Editing a minibinder against a Helicobacter enzyme

The target is cytokinin riboside 5'-monophosphate phosphoribohydrolase from Helicobacter.

Target sequence: MKKILKDYEEITESFKILNQYQNVVTIFGGARIPKENKNYKKIQKLAYELAKEGYSIMTGGGPGIMEAANFGAFKAKSKNPNIVSIGLNIQLPHEQEMNPYVEIPLKFQNFFSRKLVFNHNSTAFIVAIGGFGTLDELSEVLVQIATGKHKKIPIILYGKEYWRGFIKWLKKQMLKENLITKQELALLSLADSPKEVLKILKNGIPNPIHHK

Starting binder sequence: MTPAEEAEILRLVIHATKDELATSKGKRELQQQGEIVLSPGDIEDTIDALEQILPLAQAAAAEAERKARQ

A model of the two together, with the target as the first chain:
Amino acid sequence: MKKILKDYEEITESFKILNQYQNVVTIFGGARIPKENKNYKKIQKLAYELAKEGYSIMTGGGPGIMEAANFGAFKAKSKNPNIVSIGLNIQLPHEQEMNPYVEIPLKFQNFFSRKLVFNHNSTAFIVAIGGFGTLDELSEVLVQIATGKHKKIPIILYGKEYWRGFIKWLKKQMLKENLITKQELALLSLADSPKEVLKILKNGIPNPIHHK
Amino acid sequence: MTPAEEAEILRLVIHATKDELATSKGKRELQQQGEIVLSPGDIEDTIDALEQILPLAQAAAAEAERKARQ
């Protein structure tokens, strides 16, 4: 009873804050990617370019790729002061600190609350390279597609070399066996540059997975 | 924040809660068909929580709407 009221308050407060920002892009990615890694730098540049164009950046607030995304948005403030760097953290007994580039920290007791806020306050999802935690986040979005209840917002797999095999596997196995539909698969896009991502965000999905 | 603005925010929360309920019930159906989803307890706990949150949001929205008409 008391726990449900806290969940309701956390969700409501998050909506009040996030409703101030109309174009929020959520970026998922591996927590273990160090700052020296080229993929950290790629995501920092991606988030910077998106934020310059007016897209606020939202992550799980952790290290690695999430930090790179928040850092890119943080740097873009001088070019576009109306965007924000957002982190949604889960509060467990072994709570992780948010990375230093989160401007708006939102904290949740329960995973379903945090997921609800991600799902309903994102203009798009960008999934960068990562491990099983990143696949877990991606699979949550894919299952929402499978239930038929997902809003049609872009889901962008960033890093074509990294994600190409996954898309081929979906086509050759799940699609071939009729376990997913073409319409479901078409919700996934591949991108390698901020320019490609911006094109998808502004004009829909210009290069659907049906093209090589 | 004005009562009208509060009512609008709460309508967004109501919409999101209903969508997540529908999604969670869809996941339960997939699980009952033998598809792999998260642990069964997590799905039922999530549905239970969302079913309790929805009337809280609806009551708060109704109150904000009444105040906005005054």

All structures and binding outcomes here are predicted by computer, not measured in a laboratory.

What happens when the binder changes P to S at position 3, H to F at position 15 and E to R at position 20? Only E20 has steady contacts, touching target L116 and hydrogen bonding to N119 and H120. The variant is a far poorer predicted binder, with no reliable pose. Reversing E20's charge is the likeliest cause, and the starting design remains the running best.

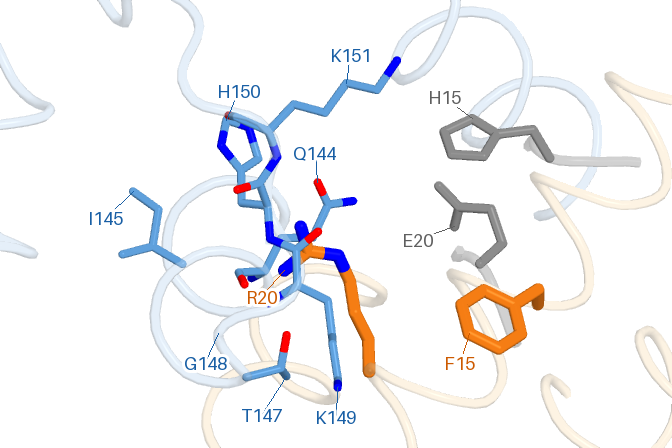
E to R at position 20 and H to F at position 15 are overlaid on the earlier pose, old side chains gray, new ones orange, and target residues including Q144 and H150 blue. Here and below, any dashes link polar atoms that lie close in one sampled model; the text follows the consensus of the predictions, so the two can differ.

What about D to Q at position 19 with E to K at position 20? Both acidic residues lie against target H120. This pair is far inferior by the score and cannot be placed confidently. The patch may need acidic hydrogen bond acceptors, a role lysine cannot fill.

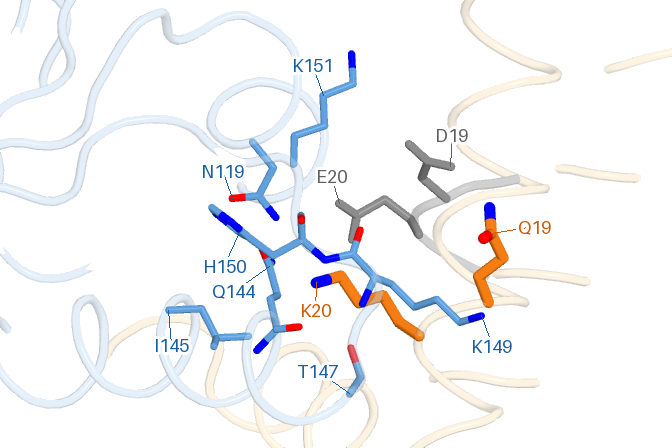
E to K at position 20 and D to Q at position 19 are overlaid on the earlier pose near target N119 and Q144.

How do I to A at position 9, V to A at position 13 and A to L at position 22 fare? I9 touches target F15, K16 and N19, V13 meets F15, and A22 meets K149. The result is a much poorer predicted binder of uncertain placement. The alanines probably leave too little hydrophobic surface against F15.

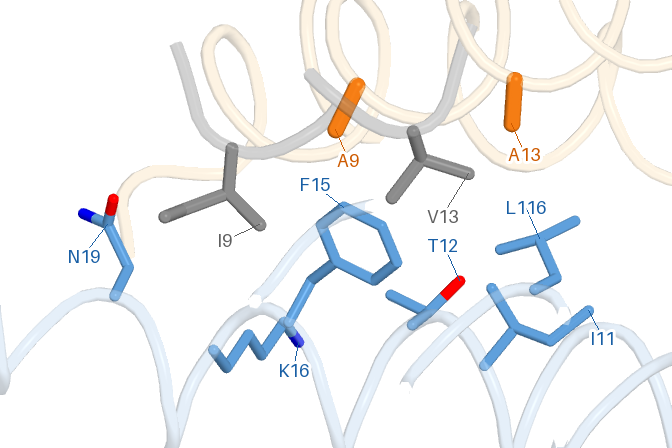
Alanines replacing binder I9 and V13 are overlaid on the earlier pose near target F15 and K16.

What follows from M to Y at position 1 and T to I at position 46? M1 rests on target K16, and T46, in the binder's second helix, on target F112. By the score this is far inferior. No dependable pose emerges, so crowding by the larger side chains is only a guess.

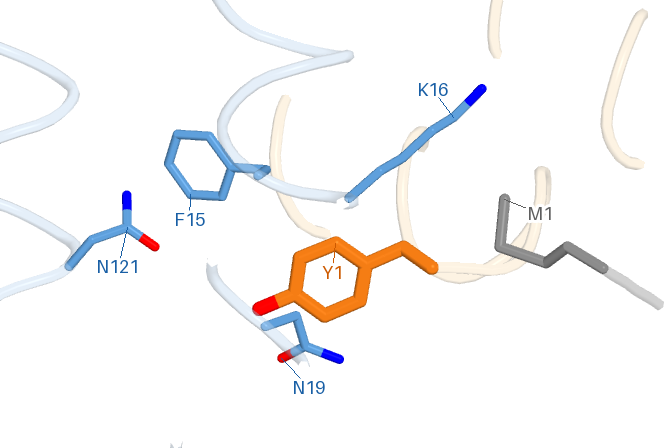
M to Y at position 1 is overlaid on the earlier pose near target K16.

What do I to F at position 9, H to N at position 15 and D to E at position 19 do? I9 covers target F15, K16 and N19, D19 touches H120, and binder H15 has no steady partner. The variant is a poorer predicted binder. F9 trades target N19 for T12 and E19 hydrogen bonds to target K151's backbone, but binder L12, A16 and E20 each lose packing. The ring may shift the first helix.

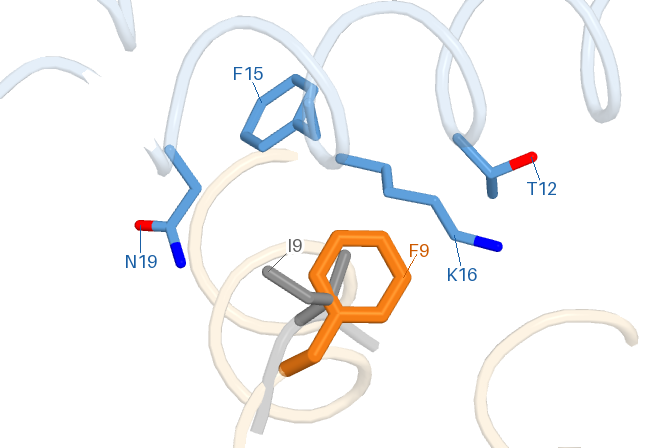
I to F at position 9 appears with target T12, F15, K16 and N19.

How about L to R at position 12, E to K at position 20 and A to L at position 22? L12 touches target F15, E20 bonds to N119 and H120, and A22 meets K149. The combination is far inferior by the score and lacks a trustworthy pose. Another positive charge replacing E20 is a plausible cause, though not an isolated one.

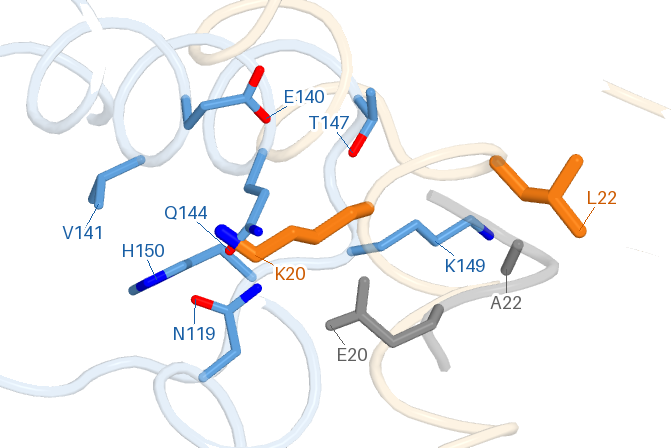
E to K at position 20 and A to L at position 22 are overlaid on the earlier pose near target N119 and K149.

What comes of L to Q at position 12 and A to L at position 61? L12 lies on target F15, while A61 has no steady contact. This is a better predicted binder and becomes the running best, carrying both edits forward. Q12 still touches F15 and L61 stays off the interface, so the contacts do not explain the gain. Glutamine may suit a partly exposed edge, or leucine may steady the second helix.

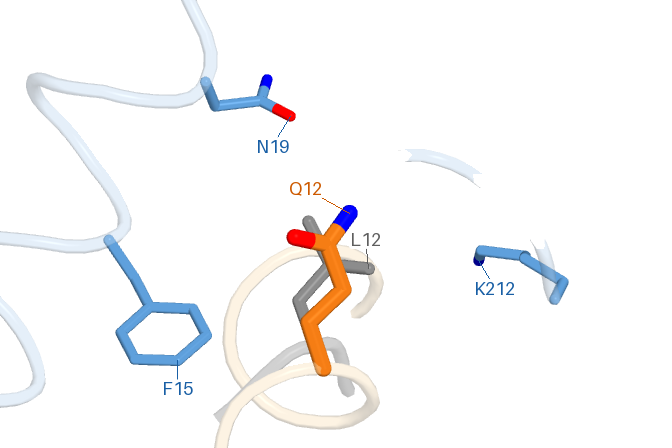
L to Q at position 12 appears beside target F15 and N19.

What is the effect of L to F at position 10 and A to L at position 60? Both originals graze target Y8, and L10 also brushes T12. The variant is inferior by the score to the running best. F10 now rests on T12, and binder L60, V13 and A57 on Y8. The contacts leave the drop unexplained, but more packing is evidently not enough.

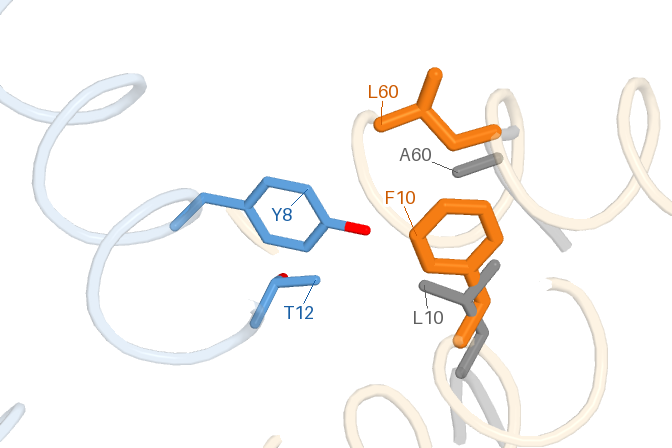
L to F at position 10 and A to L at position 60 appear with target Y8 and T12.

Where do L to P at position 50 and Q to S at position 52 lead? L50 sits against target F112 and Q52 against I4. They yield a poorer predicted binder. The new residues keep those partners, but binder A49 and I53 lose F112. Proline cannot donate a backbone hydrogen bond and may distort the helix.

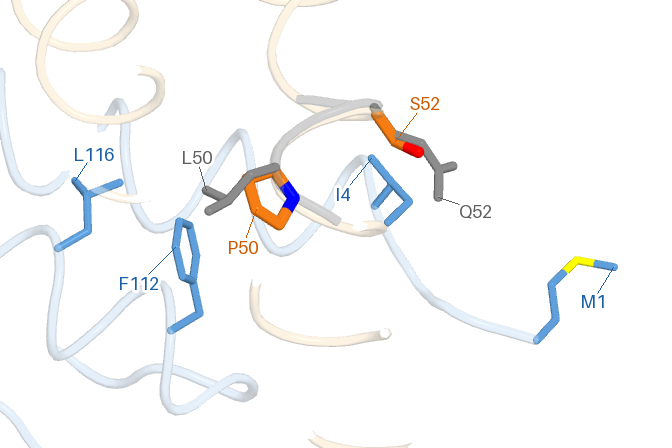
L to P at position 50 and Q to S at position 52 appear with target I4 and F112.

What if the edits are A to M at position 16 and A to L at position 57? A16 nestles among target F15, L116 and H120, while A57 skims Y8. The design is a far poorer predicted binder, without a convincing pose. Methionine may overfill the space where alanine lets the helix approach closely.

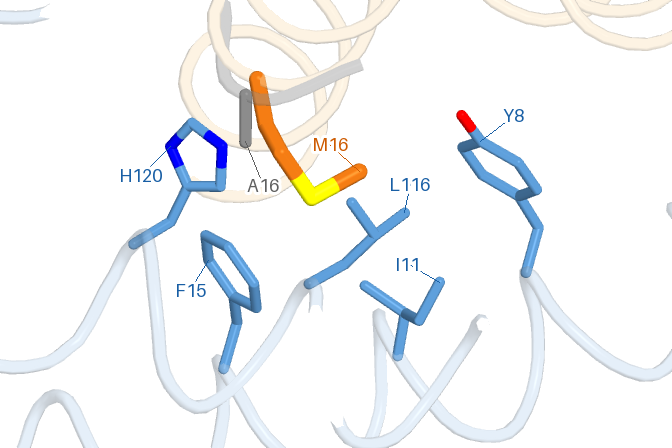
A to M at position 16 appears with target F15, L116 and H120.

How does the binder take D to L at position 19 and L to Q at position 50? D19 contacts target H120, and L50 contacts F112. By the score, the variant is inferior. Both contacts persist and others appear, so the cost may be chemical: a greasy group now faces polar histidine, and a polar amide faces a hydrophobic ring.

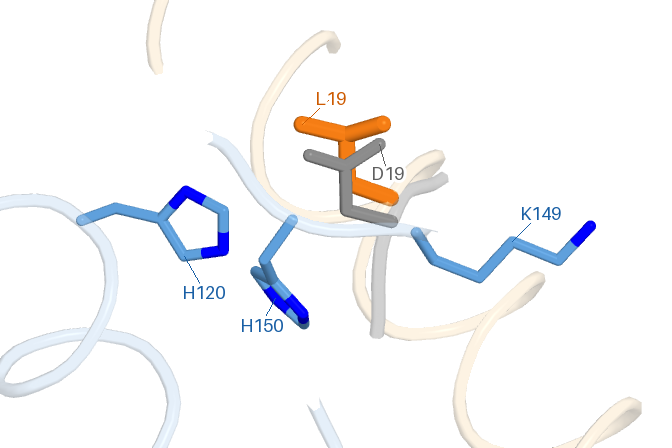
D to L at position 19 appears with target H120, K149 and H150.

What happens with K to R at position 18, L to G at position 30 and I to P at position 36? The first two sit in the first helix and the third in a loop, none steadily touching the target. The design is superior by the score, and all three edits join the running best. The new residues also stay off the interface, yet binder D19 gains a hydrogen bond to target Q144, and E20 a salt bridge to target K115. Glycine and proline may reshape the turn between the helices, though no single edit can be credited.

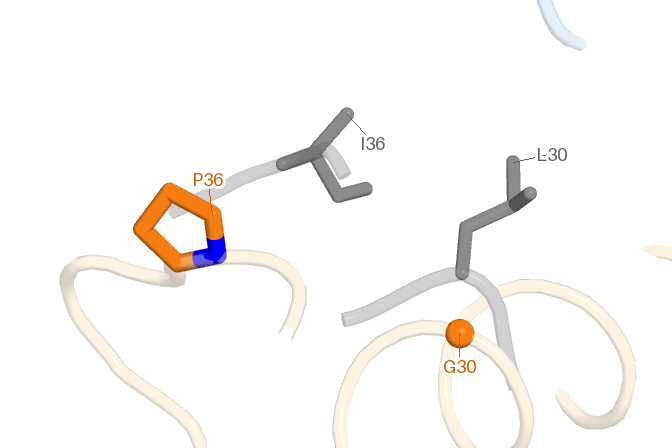
L to G at position 30 and I to P at position 36 appear with no target residue near enough to draw.

What about Q to S at position 12, A to T at position 16 and T to I at position 23? In the running best, Q12 touches target F15 and hydrogen bonds to N19, A16 meets F15, L116 and H120, and T23 hydrogen bonds to Q144. This trial gives a poorer predicted binder. S12 reaches H120 but loses N19, T16 loses H120, and I23 only brushes the target. Binder D19 and E20 also lose bonds to Q144 and N119 respectively, suggesting a disrupted polar network.

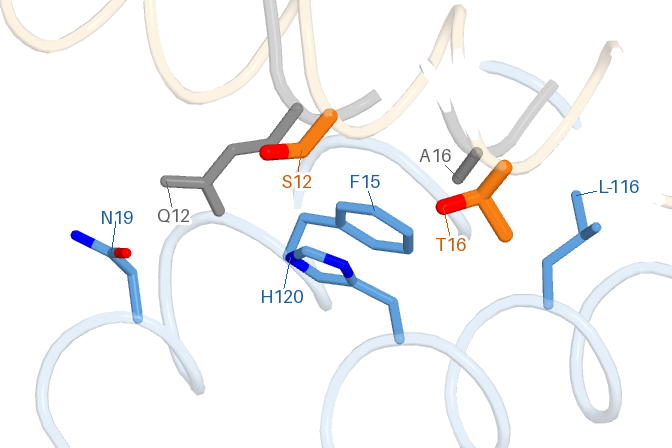
A to T at position 16 and Q to S at position 12 appear with target F15, N19 and H120.

How do M to G at position 1, V to A at position 13 and L to V at position 56 compare? The originals touch target K16, F15 and Y8 respectively. The variant is far inferior by the score. V56 keeps Y8, but G1 loses contact and A13 only grazes F15. The links from binder D19 to target Q144 and from E20 to K115 also vanish, so trimming may alter how the whole helix sits.

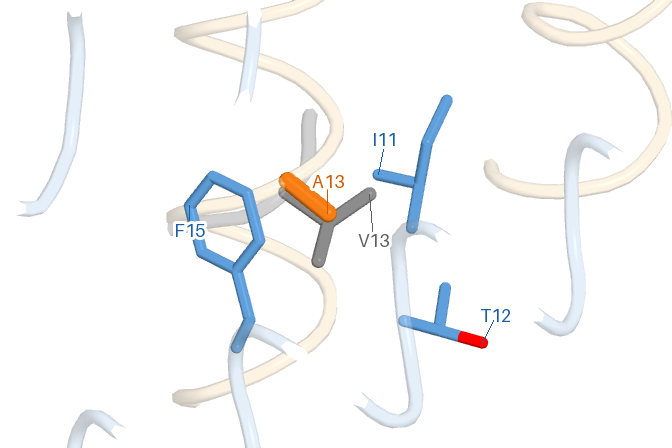
V to A at position 13 appears with target I11, T12 and F15.

What results from E to Y at position 20, L to A at position 50 and A to L at position 57? E20 pairs with target K115 and hydrogen bonds to N119, H120 and Q144, while L50 touches F112 and A57 skims Y8. A much poorer predicted binder results. A50 keeps F112, L57 reaches Y8, and Y20 packs broadly and bonds to target E140. That probably cannot repay the loss of glutamate's salt bridge and hydrogen bonds.

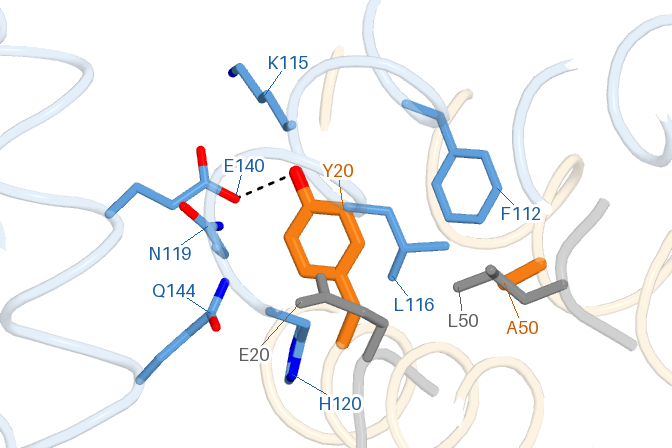
E to Y at position 20 and L to A at position 50 appear with target F112, K115 and E140.

What do Q to F at position 12, A to I at position 16 and L to F at position 50 bring? Q12 and A16 share target F15, and L50 meets F112. By the score the design is far inferior, and its placement is unresolved. The added bulk may hold the helices away from the target.

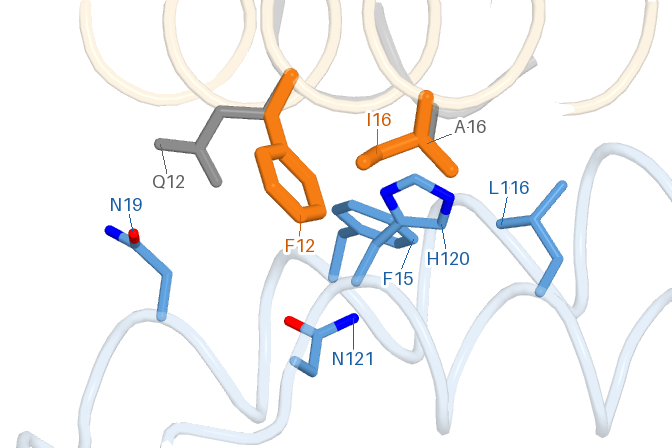
A to I at position 16 and Q to F at position 12 are overlaid on the earlier pose near target F15 and H120.

And A to F at position 16, A to L at position 49 and L to M at position 50? A16 sits among target F15, L116 and H120, and the other two touch F112. This is a far poorer predicted binder. L49 extends to target D7 and N110, but F16 loses L116, M50 loses steady contact, and binder D19 and T23 release Q144. E20 also nears the negative target E140, suggesting that bulk displaces the binder.

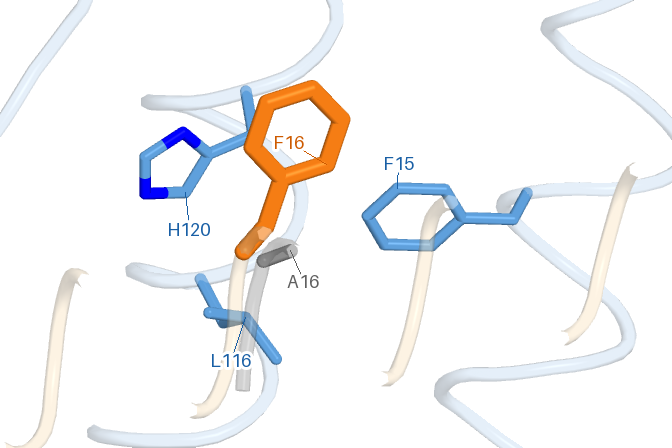
A to F at position 16 appears with target F15, L116 and H120.

What happens with E to H at position 20 and A to E at position 22? E20 holds its salt bridge and hydrogen bonds, while A22 only brushes target K149. The pair is inferior by the score. E22 has no steady partner, and H20 keeps the bond to target N119 but not those to H120 and Q144. Binder K27 no longer sits near the like-charged target K115, but losing the salt bridge and bonds probably outweighs that relief.

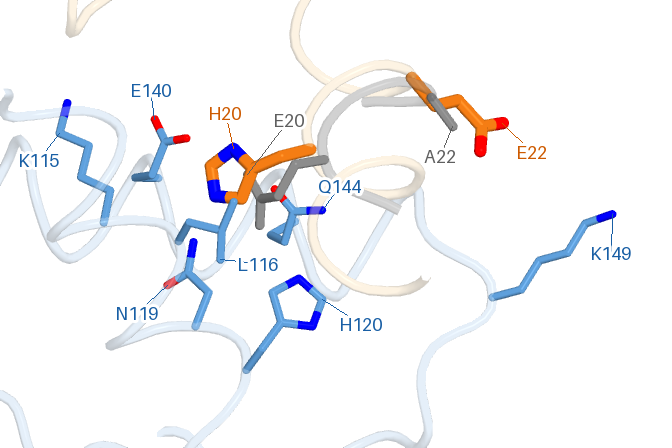
E to H at position 20 and A to E at position 22 appear with target K115, N119 and K149.

The overall best design is a far better predicted binder than the start, with a confidently modelled interface. It carries L to Q at position 12, K to R at position 18, L to G at position 30, I to P at position 36 and A to L at position 61.

Final binder sequence: MTPAEEAEILRQVIHATRDELATSKGKREGQQQGEPVLSPGDIEDTIDALEQILPLAQAALAEAERKARQ

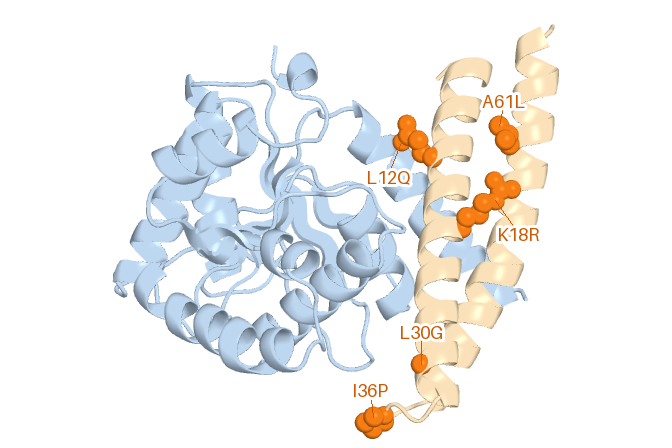
The final complex shows the target in pale blue and the binder in pale orange, with changed side chains as orange spheres.

The predictions favor moderately sized hydrophobic side chains on the target's aromatic rings: binder I9 and V13 on F15, L50 and I53 on F112, and I53 and L56 on Y8. Position 16 appears to need a small alanine, while position 12 accepts a glutamine that bonds to target N119. At the polar patch, they favor glutamate at position 20, linking to target K115, N119, H120 and Q144, with binder D19 and T23 also bonding to Q144.

Because the edits came in groups, each preference is an inference. The predictions argue against replacing E20, especially with a positive residue, enlarging A16, trimming I9 or V13 to alanine, swapping L50, or adding interface bulk merely to gain contacts. They favor preserving that core while adjusting its edges and the scaffold behind it.